# Fitting a minibinder to a mixed surface on phosphoribosylanthranilate isomerase

A protein surface that mixes nonpolar groups with both kinds of charge poses an awkward chemical problem. A binder must shield the nonpolar parts from water without stranding a charge, and an ion pair made with one residue may bring repulsion from its neighbor. The site considered here, formed by helices and loops of bacterial N-(5'-phosphoribosyl)anthranilate isomerase, was such a surface. The binder was a helical miniprotein of 66 residues.

Target sequence: MEPFIKVCGIQTVAEALGAIDAGANTLGFLIGLTHRAEDGISAATGKTIVEAVPDHIRTVLVTHLLDAAEIAEIARSVGVRAIQIHDDLPVVGVLELRRLLPDVELIKAIHVTGEDALQKAQEYEEYVDRLLLDSRTKDRLGGTGQTHDWNLSRKIVQTVSIPVILAGGLKPENVATAIGQVRPAGIDANSGLEQPDGTKDFDKIRAFARFGRQCRFPTT

Starting binder sequence: NRFLQYGMRRAAFYLLAFDDLEAAARRFAERNRDIFGPYLADPERWRAVAEKIIALRNKYQRLLDQ

In silico complex, binder last:
Amino acid sequence: MEPFIKVCGIQTVAEALGAIDAGANTLGFLIGLTHRAEDGISAATGKTIVEAVPDHIRTVLVTHLLDAAEIAEIARSVGVRAIQIHDDLPVVGVLELRRLLPDVELIKAIHVTGEDALQKAQEYEEYVDRLLLDSRTKDRLGGTGQTHDWNLSRKIVQTVSIPVILAGGLKPENVATAIGQVRPAGIDANSGLEQPDGTKDFDKIRAFARFGRQCRFPTT
Amino acid sequence: NRFLQYGMRRAAFYLLAFDDLEAAARRFAERNRDIFGPYLADPERWRAVAEKIIALRNKYQRLLDQ
């Protein structure tokens, strides 16, 4: 099974193609946000980007929406292959997404802020294809984190039966250590792959992707 | 086996979108021969696996119907 190497916050065709060239196989798009996210894009922009990338690239709608029908409508409009559920869409909403979008992969983001993260992971693992761990423990939920509790993330990986993507403040300088400690099936980063001006740094993405090739999910 | 159980859950999710459950199960399994190939080759093993997939899909459908 190929490692999951995700670059999030893609805003343009040039960024998408550059990230792919640098070794990303998964691209995240922040669409339909109700509040300001500086790297958010419209559904129309997302559609343009998705149409420009090769078919084998996993395209991911990252959403905070809590209404399955609304999420499905955006996902269909953009043409994404996956949805990252980054807020509290309940299990019945997840099942409704399955019914509405049978060919779309579902990823549930888990905020690793305390021991309840394991319980939340166990609640959702039956209903989604992958989990994504936002392992920032000293920051607001989402956004920019500093310190990670990778011990709890490791425990989640050891406990659940589906592939787990490690996220939360990853950058080239820490990702090898994070992979070694957590043993995830994939990695995801956003701000850790940027130049100081907020544009994507393709040399950072290349280094990140190189380390990401070490990720494994046992199939036997 | 962990690999088969994962595949059966994915198949059950796929079946939520369709009416002809046996046809949908076979279609999903044929697209995923890395998981289901050994079972597709044996009609009795396939029938047993398909019945489990459909039962799991029906469990999920009942949750949706609530």

All structures and effects on binding described here came from computation, and none was tested by experiment.

In the starting model, the binder's first helix ran along the target's helical residues L95, R98, R99, E126 and Y127 and reached the adjoining loops. Its fourth helix also leaned against target L95, while binder R10, R31 and K59 paired with target D129, D103 and E126, respectively. Each variant was made from the best design so far and compared with it.

## Variant 1: R2->K and R10->E

Both mutations lay in the binder's first helix, where R2 rested against target S161 and F217 and R10 formed a salt bridge with target D129. Predicted affinity decreased, and the starting design was retained.

K2 only grazed target T220. E10 found a new salt bridge with target R98, but also brought its negative charge close to D129. That repulsion may have offset the new ion pair, although the reduced contact at position 2 could also have contributed.

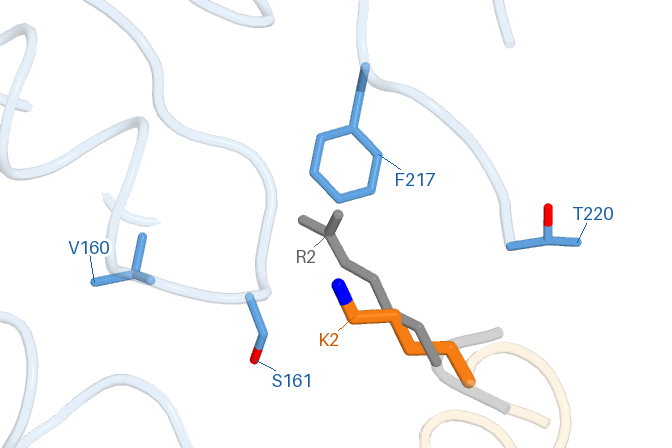
The binder mutation R2->K near target V160, S161, F217 and T220, with the old side chain in gray, the new one in orange and target residues in blue. These views use one predicted model apiece and draw its polar contacts as dashes; some don't hold up in repeat predictions, and the text doesn't count them.

## Variant 2: R10->Y and Y60->K

This variant replaced R10, the partner of target D129, together with Y60 in the fourth helix, whose ring lay against target L95, E126 and Y127. The pair was predicted to be severely damaging and was discarded.

The model no longer placed the binder reliably, so no new contacts could be described. Removing a salt bridge and a broad aromatic contact at once was a plausible cause, but their shares could not be separated.

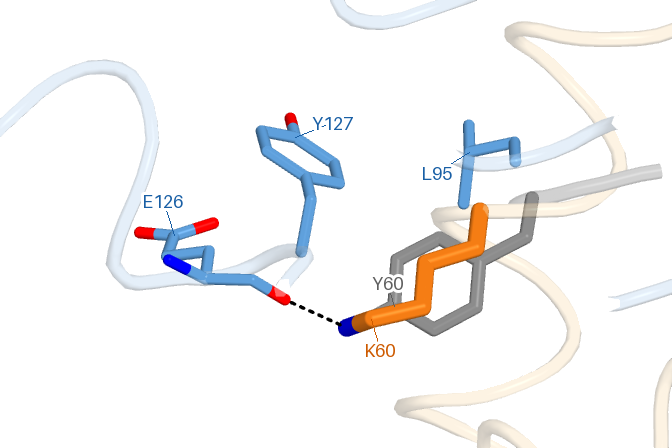
The binder mutation Y60->K with target L95, E126 and Y127.

## Variant 3: Y6->W

Y6, in the binder's first helix, touched the target loop residues I162 and P163. Tryptophan at this position gave a predicted gain, and the variant became the best design so far.

W6 kept both contacts, reached target M1 and R130, and formed a hydrogen bond to the backbone of target D129. Nearby, binder R9 gained hydrogen bonds to target S161 and the E125 backbone, although binder F13 and L16 lost some contact. The larger indole ring, with its NH donor, probably suited a spot offering both nonpolar surface and an accessible backbone.

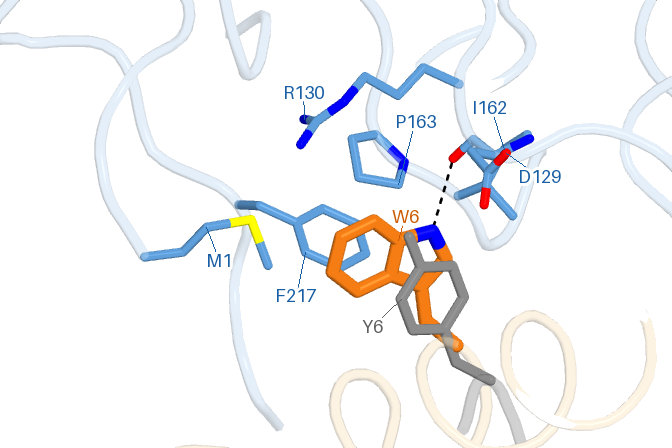
The binder mutation Y6->W among target M1, D129, R130, I162, P163 and F217.

## Variant 4: F18->L and L63->M

F18, in the loop after the binder's first helix, touched target P102, and L63 in the fourth helix touched target L95 and Y127. The mutations were predicted to be tolerated, with essentially no change in affinity, and were not carried forward.

M63 kept the contacts of leucine, as might be expected of a flexible nonpolar side chain of similar size. L18 had no lasting hold on the target. Elsewhere, binder Y60 gained a hydrogen bond to target E126 while W6 lost its own to the D129 backbone, so opposing effects may have canceled.

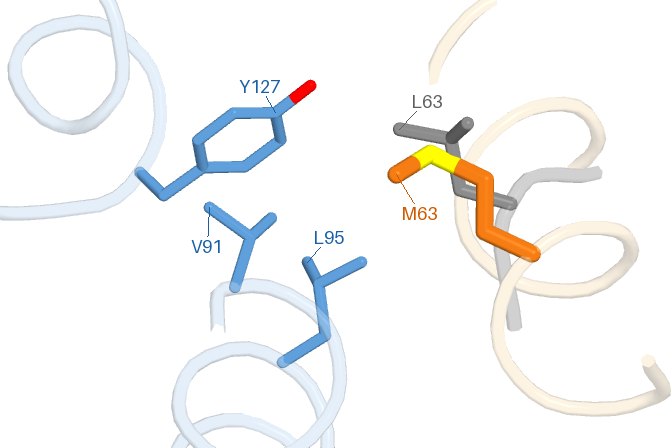
The binder mutation L63->M beside target V91, L95 and Y127.

## Variant 5: W6->Y and F13->E

One mutation restored the original tyrosine in place of W6, which spanned target M1, R130, I162 and P163 and bonded to the D129 backbone. The other replaced F13, which lay in the first helix against target R98, E126, Y127 and V128. Predicted affinity fell sharply, and the W6 design stayed in place.

Y6 now touched and hydrogen-bonded to target D129. E13 formed a salt bridge with target R98 but gave up the other contacts of phenylalanine. Undoing the earlier gain probably explained part of the loss, and an acid may also have been a poor cover for a patch bordered by E126.

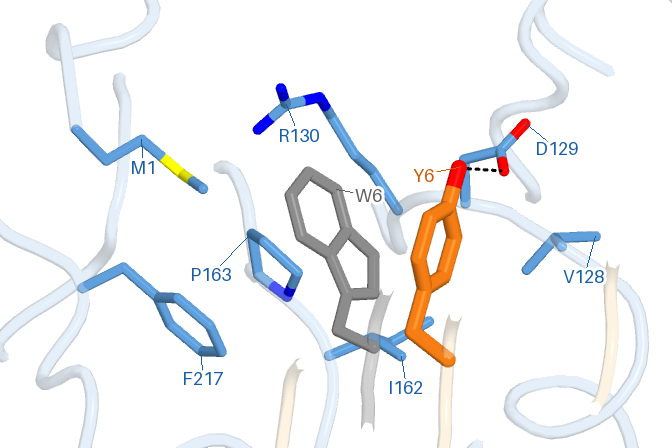
The binder mutation W6->Y with target M1, D129, R130, I162 and P163.

## Variant 6: L64->A

Near the end of the binder's fourth helix, L64 touched target L95, E96 and R99. Shortening it to alanine caused a large predicted loss, so leucine was kept.

A64 reached only L95, and neighboring binder L63 lost its contact with that residue. Charged residues have nonpolar stems, and leucine probably covered those of E96 and R99 in a way that a methyl group could not.

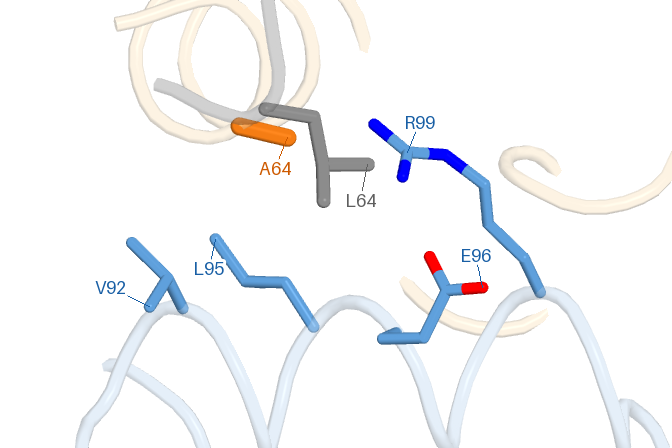
The binder mutation L64->A facing target V92, L95, E96 and R99.

## Variant 7: Y14->S

The ring of Y14, in the binder's first helix, lay against target P102. Serine was predicted to be strongly damaging and was not adopted.

S14 made no persistent contact with the target, and binder W6, R9 and F13 also lost interactions. Aromatic faces associate well with proline rings. Serine retained a hydroxyl group but lacked that face, which may have helped to seat the whole helix.

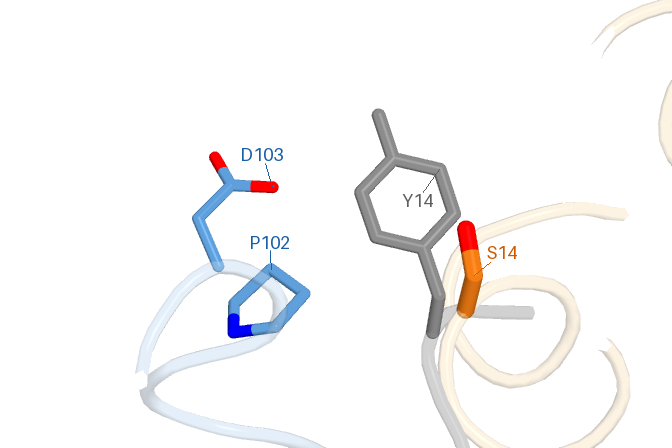
The binder mutation Y14->S near target P102 and D103.

## Variant 8: F18->W

The binder's other aromatic contact with target P102, the loop residue F18, was enlarged to tryptophan. Predicted affinity decreased greatly, and phenylalanine remained.

W18 only brushed the proline, and binder R9 lost its hydrogen bond to the backbone of target E125. The bulkier ring may have been unable to settle in the same place.

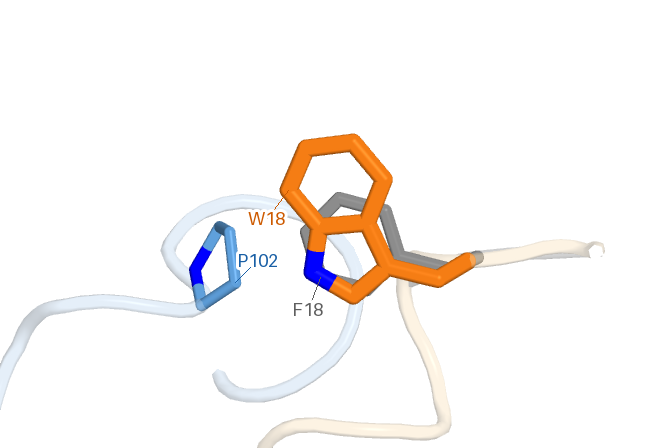
The binder mutation F18->W beside target P102.

## Variant 9: F18->V

The same phenylalanine, still resting on target P102, was next exchanged for valine. The result was a large predicted loss, and the best design so far was unchanged.

V18 did not hold the proline, and several contacts along the binder's first helix disappeared. Loss of the P102 contact was an incomplete explanation, because leucine had also lost it in a tolerated variant, albeit alongside L63->M. Valine's short, beta-branched shape may have suited the loop less well.

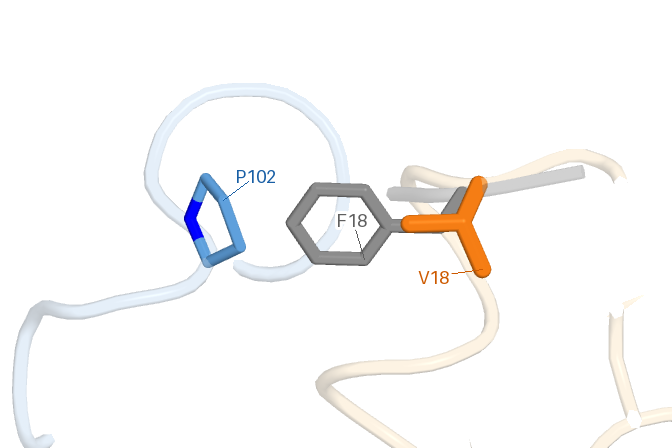
The binder mutation F18->V beside target P102.

## Variant 10: L63->W

L63, touching target L95 and Y127 from the binder's fourth helix, was replaced with tryptophan. This mutation was predicted to be highly damaging and was set aside.

W63 kept L95 but lost Y127, while binder R9, F13 and A17 each gave up an interaction. Since methionine had preserved both local contacts, the likely difficulty was the size and rigidity of the indole ring.

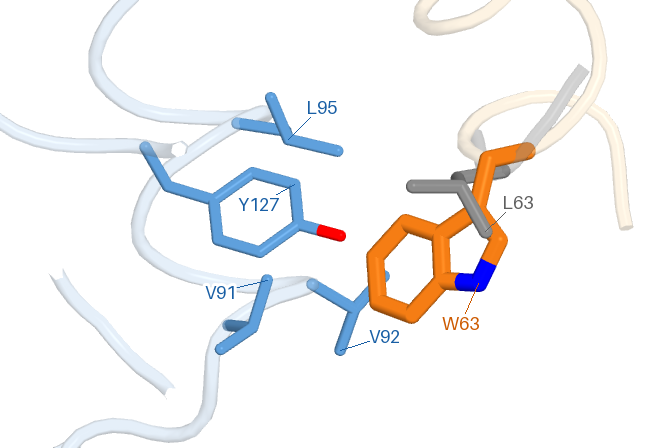
The binder mutation L63->W among target V91, V92, L95 and Y127.

## Variant 11: R31->E and K59->R

R31, in the binder's second helix, formed a salt bridge with target D103, and K59 in the fourth helix formed one with target E126. Together the mutations lowered predicted affinity steeply, and neither was kept.

Neither new side chain engaged the target consistently. Glutamate could not be expected to pair with aspartate, but R59 also lost its bridge despite keeping a positive charge. Either mutation, or both, could have caused the decline.

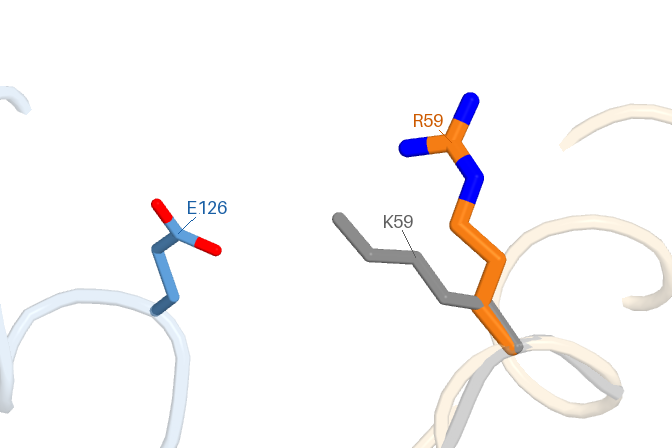
The binder mutation K59->R near target E126.

## Variant 12: F18->E

Here the loop residue F18, which touched target P102, was replaced by a charged side chain. Predicted affinity decreased, and the variant was dropped.

E18 made no stable target contact, and binder W6 lost touch with target R130 and P163. A carboxylate probably offered little to the nonpolar proline ring. The contacts did not explain why this loss was milder than those with valine and tryptophan.

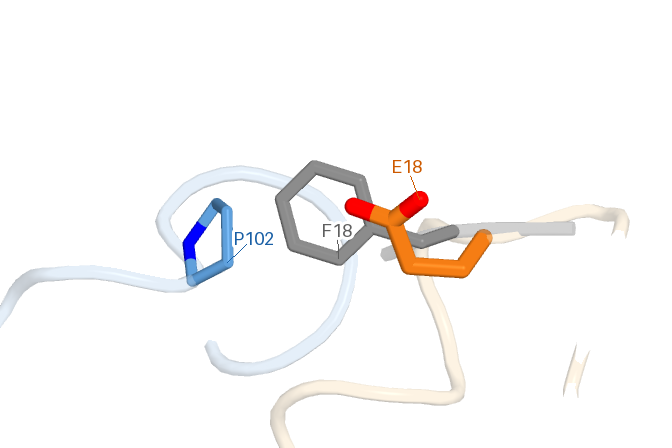
The binder mutation F18->E beside target P102.

## Variant 13: Q61->F

Q61 sat in the binder's fourth helix without any regular contact with the target. Phenylalanine there brought a large predicted loss, so glutamine stayed.

F61 did not engage the target either. Binder R9 lost its bond to the target E125 backbone and binder A17 lost contact with target R99, but these indirect changes gave no clear account of so large an effect.

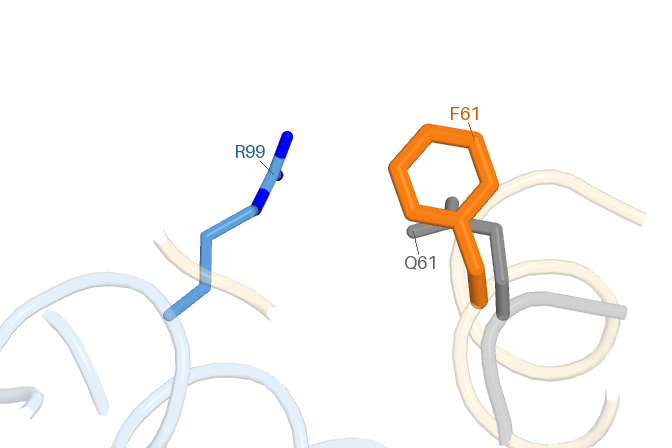
The binder mutation Q61->F with target R99.

## Variant 14: F13->H and A41->R

F13 lay against target R98, E126, Y127 and V128, whereas A41, in the binder's third helix, had no sustained target contact. The combination was predicted to be advantageous and became the best design so far, with W6 retained.

H13 stayed against R98 and Y127 and formed hydrogen bonds to R98 and the E126 backbone. Binder Y60 also gained a hydrogen bond to E126, while R41 remained out of contact. Histidine may have served this partly polar patch by combining a flat surface with hydrogen bonding, but an indirect contribution from R41 could not be excluded.

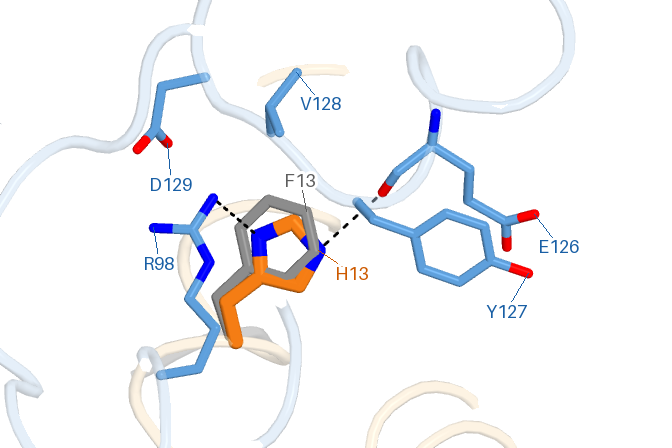
The binder mutation F13->H among target R98, E126, Y127, V128 and D129.

## Variant 15: H13->L and Q61->K

This variant replaced H13, which touched target R98 and Y127 and hydrogen-bonded to R98 and the E126 backbone, along with Q61, which lay clear of the target. Predicted affinity increased, and both mutations were adopted.

L13 kept the contacts with R98 and Y127 without the hydrogen bonds, and K61 made no lasting target contact. Binder L16 gained contact with target L95 and R99, while binder R2, F3 and W6 lost interactions. The hydrogen bonds of histidine thus appeared dispensable. Leucine may have let the helix settle more closely near L16, although its effect was not separated from that of K61.

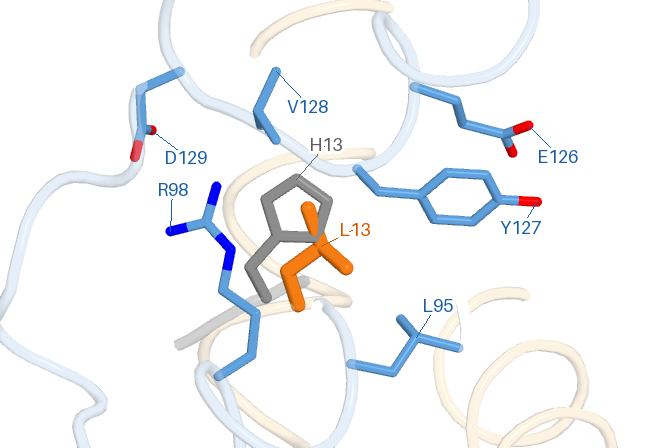
The binder mutation H13->L among target L95, R98, E126, Y127, V128 and D129.

## The resulting design

The best design overall was variant 15, which differed from the start by Y6->W, F13->L, A41->R and Q61->K. Its predicted affinity was far higher than that of the starting binder, and its interface was modeled with confidence.

Final binder sequence: NRFLQWGMRRAALYLLAFDDLEAAARRFAERNRDIFGPYLRDPERWRAVAEKIIALRNKYKRLLDQ

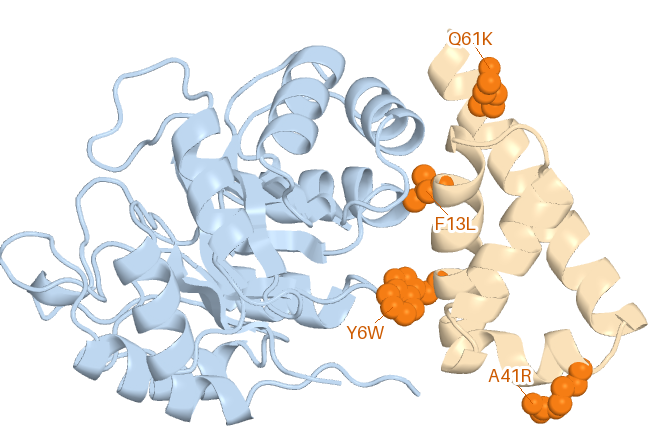
The whole final complex, with the target in pale blue, the binder in pale orange and the side chains that differ from the start as orange spheres.

## What the target wants from a binder

The predictions favored nonpolar coverage of target L95, Y127 and the neighboring charged side chains, supplied by binder L13, L16, Y60, L63 and L64. Position 13 accommodated phenylalanine, histidine or leucine, position 63 suited leucine or methionine, and position 64 needed more reach than alanine offered. At target P102, the favored arrangement was Y14 and F18, with A17 alongside. Tryptophan at binder position 6 gave the only predicted gain traceable to a single mutation, although it was not among the persistent contacts of the final model.

Around these contacts, the favored designs kept binder R10 and R31 opposite target D129 and D103, with R9 and Y60 providing hydrogen bonds to target S161 and E126. The predictions argued against trimming Y14 or L64, placing tryptophan at 18 or 63, and placing valine or glutamate at 18. They also disfavored phenylalanine at 61, even though that position lay outside the contact surface. Acids at 10, 13 and 31 and lysine at 60 appeared only in unfavorable double mutants, which made them grounds for caution but did not establish their individual costs.